Side-chain replacements in a minibinder designed against a DUF503 domain-containing protein

The target is a DUF503 domain-containing protein from Actinomycetes.

Target sequence: MWIGTLSLDLLLGDVHSLKEKRSVVRPIVAELRRRFALSVAETGHHDLHRRAEIGMAVVAADRAHCVEVLCSCEHLVAQRPDVEVLAARARYFSADDADDEPHAPGEPHAPGASAAVSVPPAGPANEEVDGG

Starting binder sequence: SIVEEVYTFYITHKGQKLTFQFIIDTKGKRVEKALNIYLENPKEDVDYSEILKVAEETFKKNGLDPEKAPIKFYEIHQ

Predicted starting complex, target first:
């Protein structure tokens, strides 16, 4: 069983009151709840009118499904014209009791870039992490 | 336990939109770090060494010390 969490740090445009902030944030939270089977709430920056933190959690059978859902959530939020995503933090947990076992390194996940150019690193590493 | 952490920062530096993705893989008590840098519509005169500096400063400000373990991979996209 895998758990994924995502925290989004948002900058809100011309918001000058808590009432205005709620009118921006509440629809985002409601849309995430409607589109996805996950837990979502405002989790930080409660005392700031122009900032919001939205946290969410998903449970799935594998890590790849957690990643897919949370990437879709971030993309949905990032497309809104009334917010700017400043930072995103994703964490992936194995809920099994075998946390001490070695595993292969996870592959990096690309954001929704329109094109990619791979450049080999100079000197320290000789292989690319993500070919996708 | 945490198996993987992905920190993504969206930065505008000198008119260039940048995305810094810092990946920490911690399963099995090994810690491995990777850095992905994404440039949206890169300018002709992009200074990649300056962009790496901006990434390091961004991570340090957010408590992510890239010097604790070497970054194994860089990818530059766009």
């Amino acid at each position: 069983m895998w758990i994924g969490t995502l925290s989004l740090d948002l900058l809100l445009g011309d918001v000058h009151s808590l009432k205005e902030k709620r009118s921006v944030v509440r629809p985002i939270v409601a849309e995430l709840r409607r589109r996805f089977a996950l837990s979502v709430a405002e989790t930080g920056h409660h005392d700031l009118h122009r900032r919001a933190e939205i946290g969410m959690a998903v449970v799935a059978a594998d890590r790849a499904h957690c990643v897919e859902v949370l990437c879709s959530c971030e993309h949905l939020v990032a497309q809104r014209p009334d917010v700017e995503v400043l930072a995103a933090r994703a964490r992936y947990f194995s809920a099994d009791d075998a946390d001490d076992e070695p595993h292969a390194p996870g592959e990096p996940h690309a954001p929704g870039a329109s094109a990619a150019v791979s450049v080999p690193p100079a000197g320290p590493a000789n292989e690319e992490v993500d070919g996708g | 336990s945490i198996v993987e952490e992905v920190y993504t920062f969206y930065i505008t530096h000198k008119g260039q939109k940048l995305t810094f993705q810092f990946i920490i893989d911690t399963k099995g008590k090994r810690v491995e770090k990777a850095l992905n840098i994404y440039l949206e519509n890169p300018k002709e005169d992009v200074d990649y060494s300056e962009i790496l500096k901006v990434a390091e400063e961004t991570f340090k400000k957010n408590g992510l010390d890239p010097e604790k373990a070497p970054i194994k991979f860089y990818e530059i996209h766009q």

Every structure and binding outcome described here is a computational prediction, not a measurement.

(1) With Y7->F, predicted affinity rises, and the mutant becomes the baseline. Position 7 lies in the binder's first strand, which pairs with a target strand, and both rings rest against target R89. Removing the hydroxyl may suit the nonpolar stem of that arginine. The pose also shifts, bringing binder V3 against target F93 and breaking a few other contacts, so the cause is uncertain.

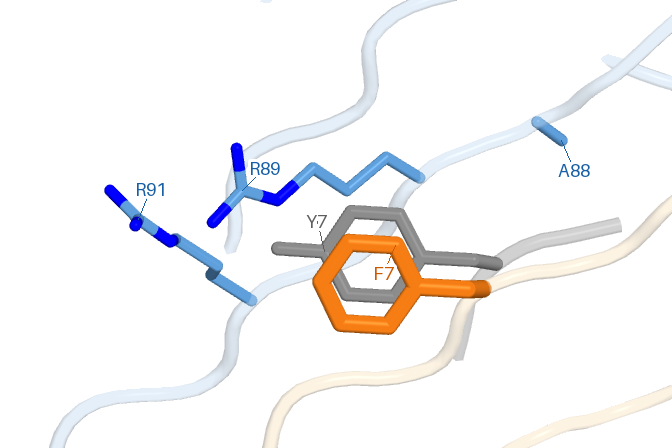
Y7->F beside target A88, R89 and R91, with the old side chain in gray, the new one in orange and target residues in blue. Throughout, dashed lines are the polar contacts of just the one model drawn; a bond that most other predictions lack is treated as absent in the text.

(2) S1->G + E5->R + V6->H + F7->L ranks far lower than the baseline. Binder E5 forms salt bridges with target R89 and R91, whereas R5 puts a positive charge beside R91. L7 loses the contact with R89, H6 adds one with target Y92, and G1, like S1, only grazes the target. Charge repulsion is a plausible cause, although no single replacement can be blamed.

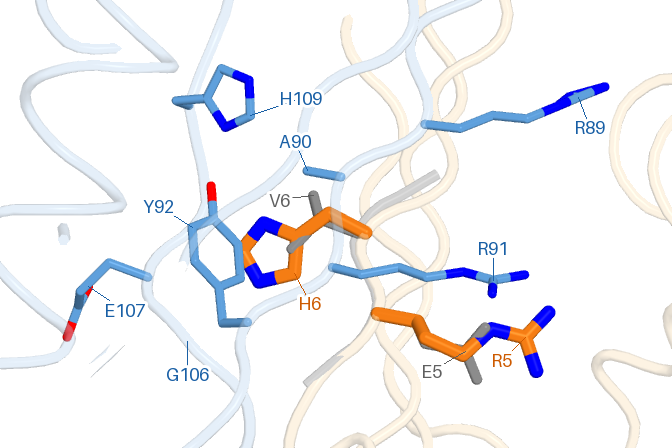
V6->H and E5->R near target R89, A90, R91 and Y92.

(3) I23->W is predicted to be harmful. In the binder's second strand, I23 only brushes target G106 and E107, while the tryptophan lies against H103 and P105 in the same target loop. The added contact does not explain the decline, though the bulky ring may be hard to accommodate.

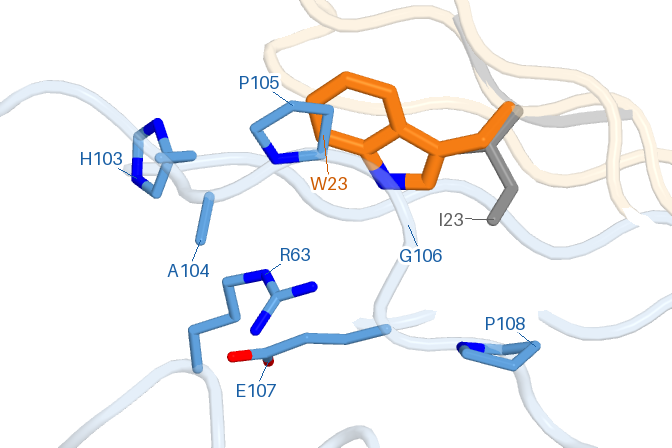
I23->W beside the target stretch from H103 to P108.

(4) For V6->E + F7->Y + S49->K + L52->I, predicted affinity falls sharply. Binder position 6 keeps its backbone hydrogen bond to target A90, position 7 still meets R89, and the helix positions 49 and 52 make no lasting target contact before or after. Restoring the tyrosine undoes the first gain and probably contributes, but the contacts do not account for so large a fall.

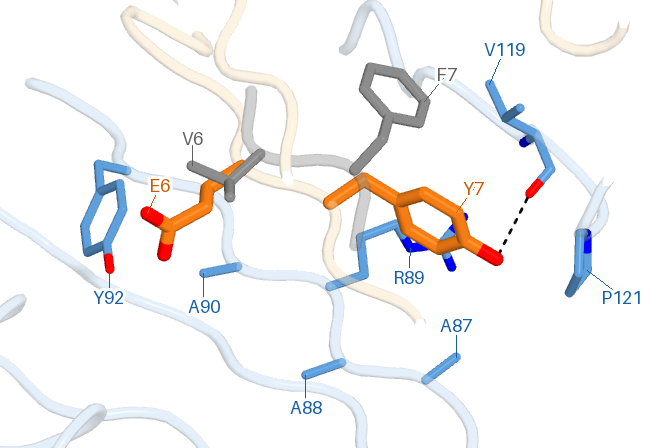
V6->E and F7->Y near target R89, A90 and Y92, with the old binder laid onto the new pose.

(5) I2->V leaves the ranking essentially unchanged. At the start of the first strand, the isoleucine touches target W2 and makes a backbone hydrogen bond with S94; the valine leans on F93 instead. This end of the binder seems able to exchange partners at little cost.

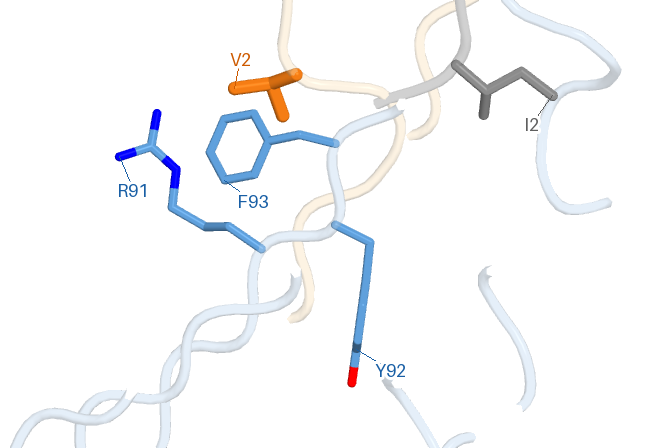
I2->V near target R91, Y92 and F93, with the old binder laid onto the new pose.

(6) E5->D is predicted to be helpful and joins F7 in the baseline. Aspartate keeps both salt bridges, to target R89 and R91, with a side chain one carbon shorter. It may hold the charge in place with less loss of flexibility. The shifted pose also brings binder F73 and Y74 against target P121 and S118, respectively, which could contribute.

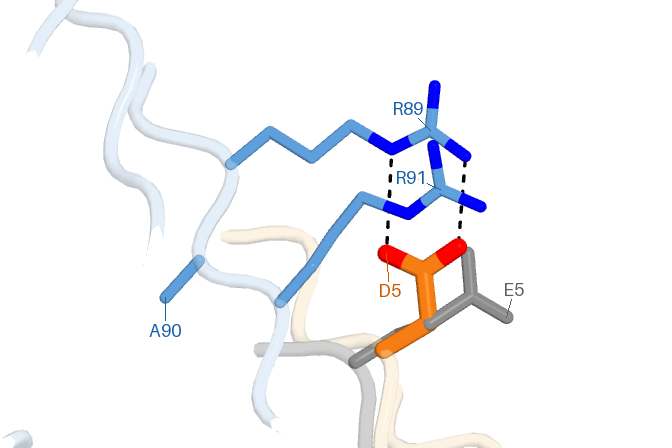
E5->D with target R89, A90 and R91.

(7) V6->I ranks about level with the baseline and is not kept. Both β-branched residues suit a strand and make the backbone hydrogen bond to target A90. Isoleucine also reaches target Y92, V117 and S118, but binder residues 2 to 4 each lose a contact, perhaps offsetting the gain.

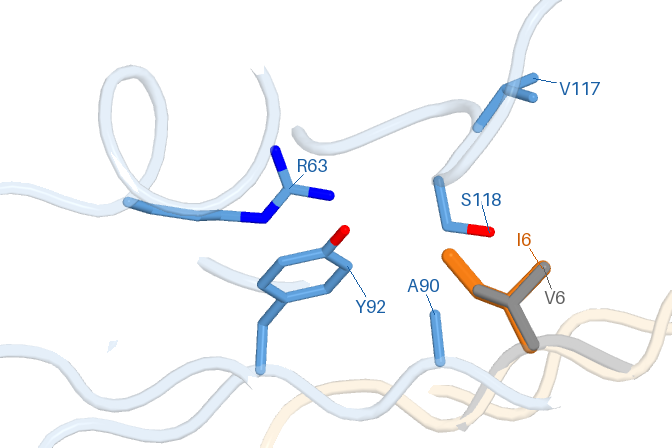
V6->I near target A90, Y92, V117 and S118, with the old binder laid onto the new pose.

(8) D25->T is predicted to be harmless, though it brings no gain. From the second strand, the aspartate hydrogen-bonds to target H103 and the backbone of G106 and touches P105. Threonine keeps none of these contacts, which suggests that this hold on the target loop is worth little.

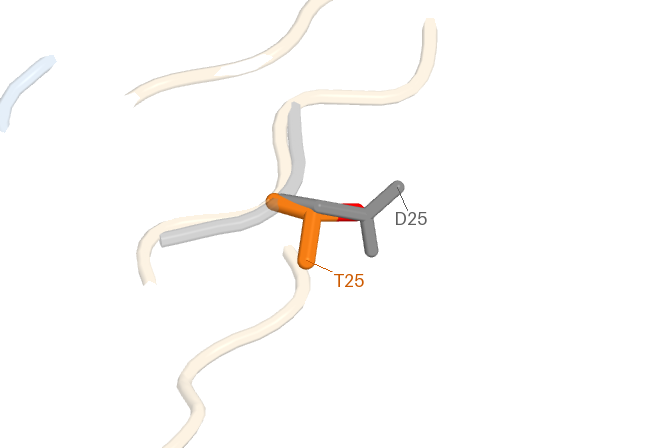
D25->T, with the old binder laid onto the new pose and no target residue close enough to be drawn.

(9) With E4->L + F7->K + F73->T + Y74->W, predicted affinity falls steeply. L4 still touches target R63 but cannot form the glutamate's salt bridge, and K7 sets a positive charge next to target R89. In the binder's fourth strand, T73 loses target V119 and P121, while W74 trades A116 through S118 for P121. Several losses coincide, but as in mutant 2, a positive residue faces the target's arginines.

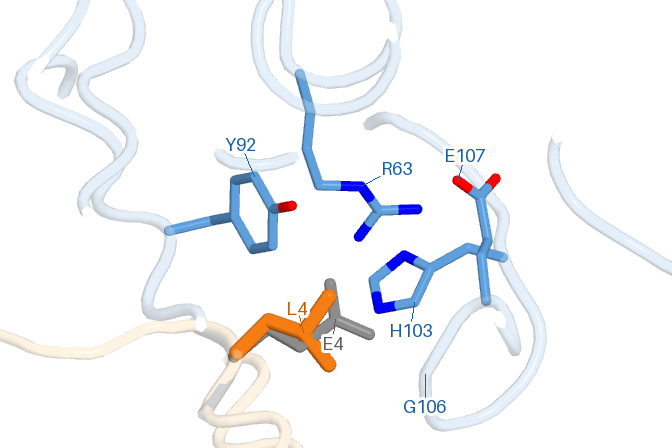
E4->L near target R63 and Y92.

(10) F73->S ranks lower. The phenylalanine lies against target V119 and P121 and makes a backbone hydrogen bond to V119, whereas serine has no persistent target contact. A large nonpolar side chain probably helps to seat this target segment, and it may also support the binder's own fold.

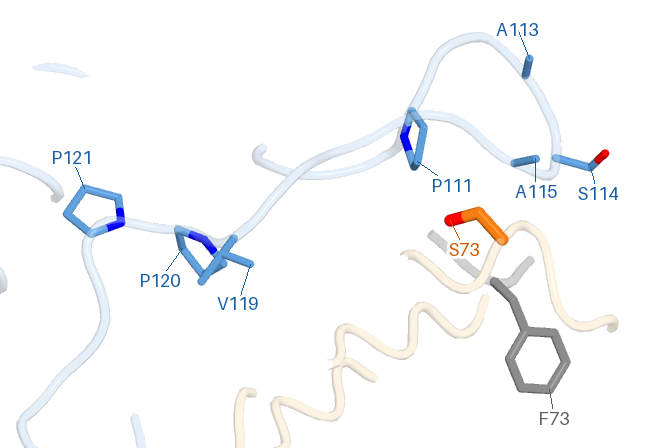
F73->S near target V119, P120 and P121.

(11) E40->A has no appreciable effect on predicted affinity, and the baseline stands. Neither residue at this third-strand position makes a lasting contact with the target, so the charge appears dispensable.

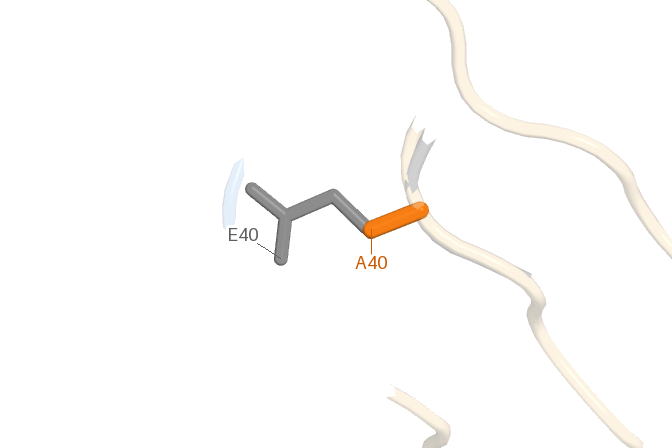
E40->A, with the old binder laid onto the new pose and no target residue within drawing range.

(12) V3->D + V6->A + D25->I + L52->I is predicted to be harmful. D3 gains a salt bridge with target R91 and still touches F93, but gives up the valine's contacts with W2 and H103 and its backbone bond to Y92. A6 keeps the bond to target A90, I25 retains only P105, and position 52 still makes no stable contact. Aspartate and alanine favor strands less than valine does, which may outweigh the new salt bridge.

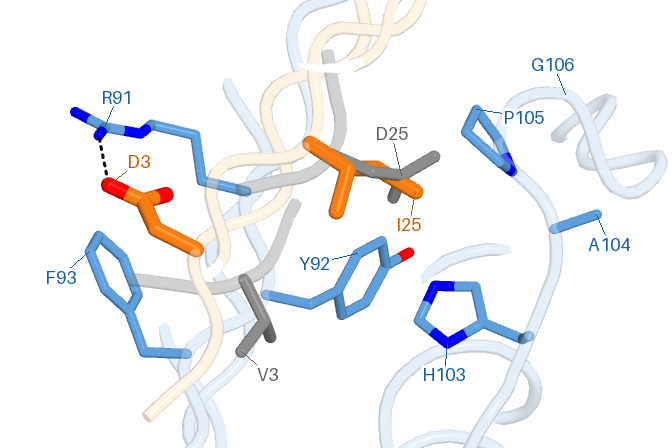
V3->D and D25->I near target R91, F93, H103 and P105.

(13) After D5->N, predicted affinity falls a long way. Asparagine is about the size of aspartate and still hydrogen-bonds to target R89 and R91, but it is neutral, so both salt bridges disappear. Binder I2 and V3 lose contacts too, but the same losses carry no penalty in mutant 8. The negative charge is therefore the likely requirement, consistent with the results for glutamate and arginine here.

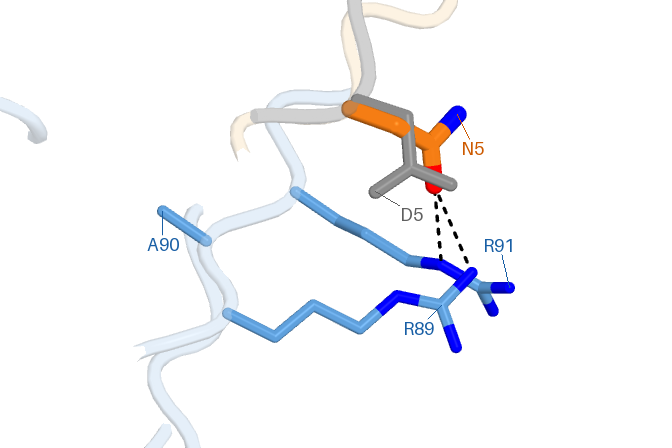
D5->N with target R89, A90 and R91.

(14) S1->L + D25->T + Y38->K + F73->M ranks lower and adopts a different pose. The leucine at the binder's N-terminus loses the backbone bond to target S94, and T25 lets go of the target loop. In the third strand, K38 loses the tyrosine's contacts with target P111 and A116, while M73 loses V119 and P121. Since D25->T is neutral alone, the other replacements are likelier causes.

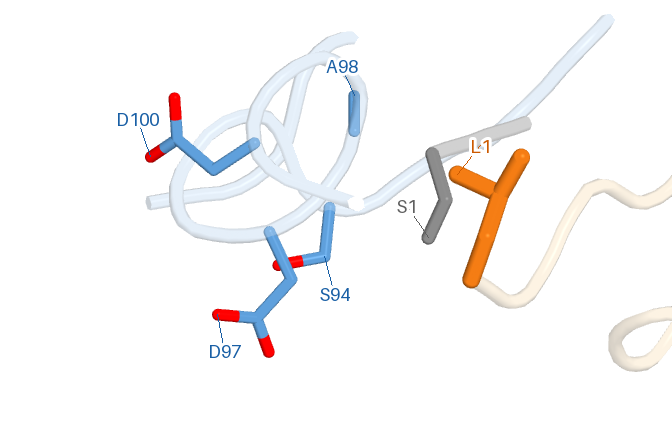
S1->L near target S94, D97, A98 and D100.

(15) I2->K + F7->M + T8->V + N36->V is predicted to be very harmful. K2 exchanges contact with target F93 for a backbone bond to S94, and M7 still meets R89. V8 keeps the backbone bond to target A88 but no longer nestles against it, and V36 loses a glancing contact with G106 and P108. Losing the aromatic ring at position 7 may matter, but these modest changes do not explain the size of the drop.

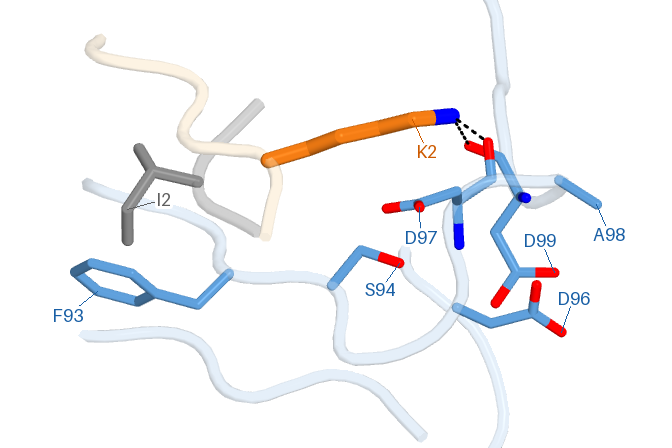
I2->K near target F93, S94 and D96 through D99.

(16) V6->I + D25->T + E40->A + E75->Q ranks higher and becomes the baseline. I6 adds contact with target Y92, T25 gives up its hydrogen bonds to the target loop, and A40 makes no lasting contact. In the fourth strand, Q75 only skims target A116, whereas the glutamate has a backbone bond to V117 and touches V119. The first three replacements are each neutral alone and the fourth is never tested alone, so the gain may come from Q75 or from the combination. All three lost acidic groups might ease repulsion from the target's acidic C-terminal region, but the contacts do not show this.

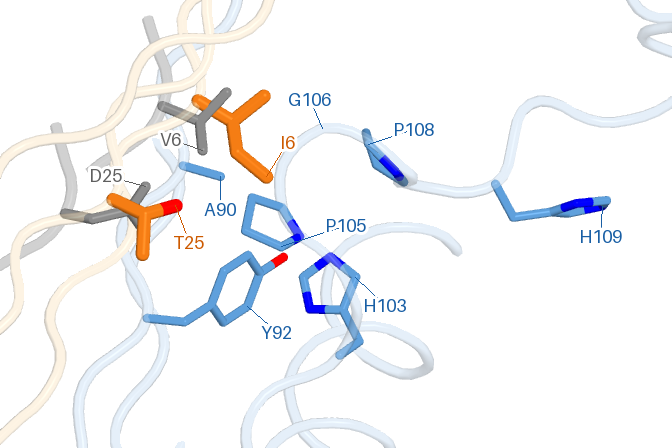
V6->I and D25->T near target A90, Y92, H103, P105 and G106.

(17) With E4->F, predicted affinity holds about steady, and the replacement is not kept. The salt bridge to target R63 is lost, but the ring settles against W2, R63, Y92 and P105, and the backbone bond to Y92 survives. Broad nonpolar contact apparently can substitute for the charge pair here.

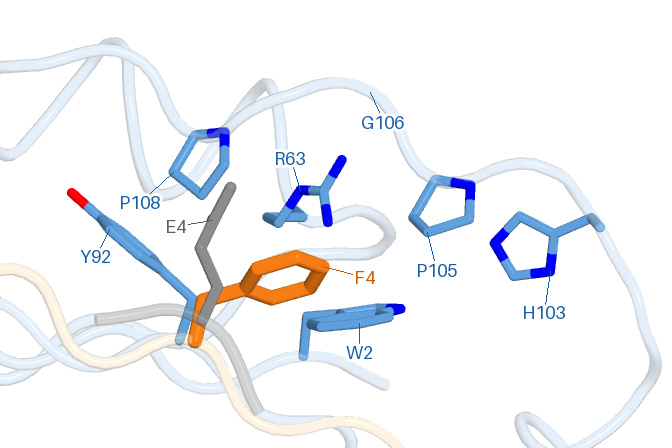
E4->F among target W2, R63, Y92 and P105.

The best design overall is mutant 16, which carries E5->D + V6->I + Y7->F + D25->T + E40->A + E75->Q. It ranks far higher than the starting binder, and its interface is predicted with confidence.

Final binder sequence: SIVEDIFTFYITHKGQKLTFQFIITTKGKRVEKALNIYLANPKEDVDYSEILKVAEETFKKNGLDPEKAPIKFYQIHQ

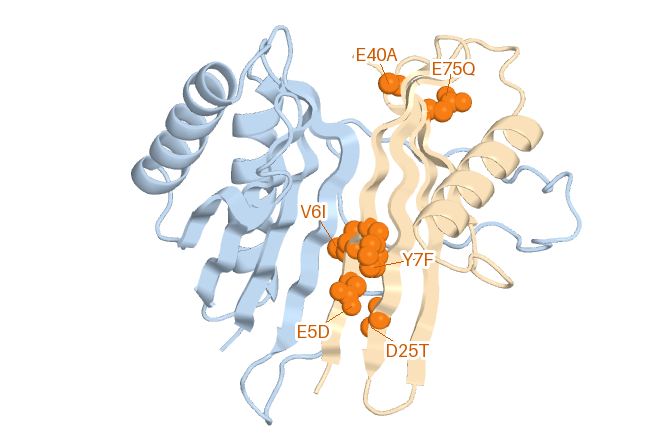
The final complex, with the target in pale blue, the binder in pale orange and the side chains that differ from the start as orange spheres.

The predictions favor a binder whose first strand pairs with the target's, through backbone hydrogen bonds from binder positions 4, 6, 8 and 10 to target Y92, A90, A88 and L86. The clearest side-chain need is a negative charge at position 5, facing target R89 and R91, with aspartate preferred to glutamate. Position 7 does best with phenylalanine against R89, position 6 accepts valine or isoleucine, and position 4 accepts glutamate or phenylalanine beside target R63. In the final model, binder V3 lies against target R91 and F93, F9 against A87, and Y10 hydrogen-bonds to target E74, although positions 9 and 10 are never varied.

Contacts with the target's C-terminal loops vary from pose to pose and are a less reliable guide: the hydrogen bonds of binder D25 are dispensable, while F73 is preferred to serine even though it is not among the final model's main contacts. The predictions argue against a neutral residue at position 5, tryptophan at 23 and serine at 73. On the weaker evidence of combined mutants, they also argue against positive charges at 5 or 7 and against poor strand-formers at 3 and 6.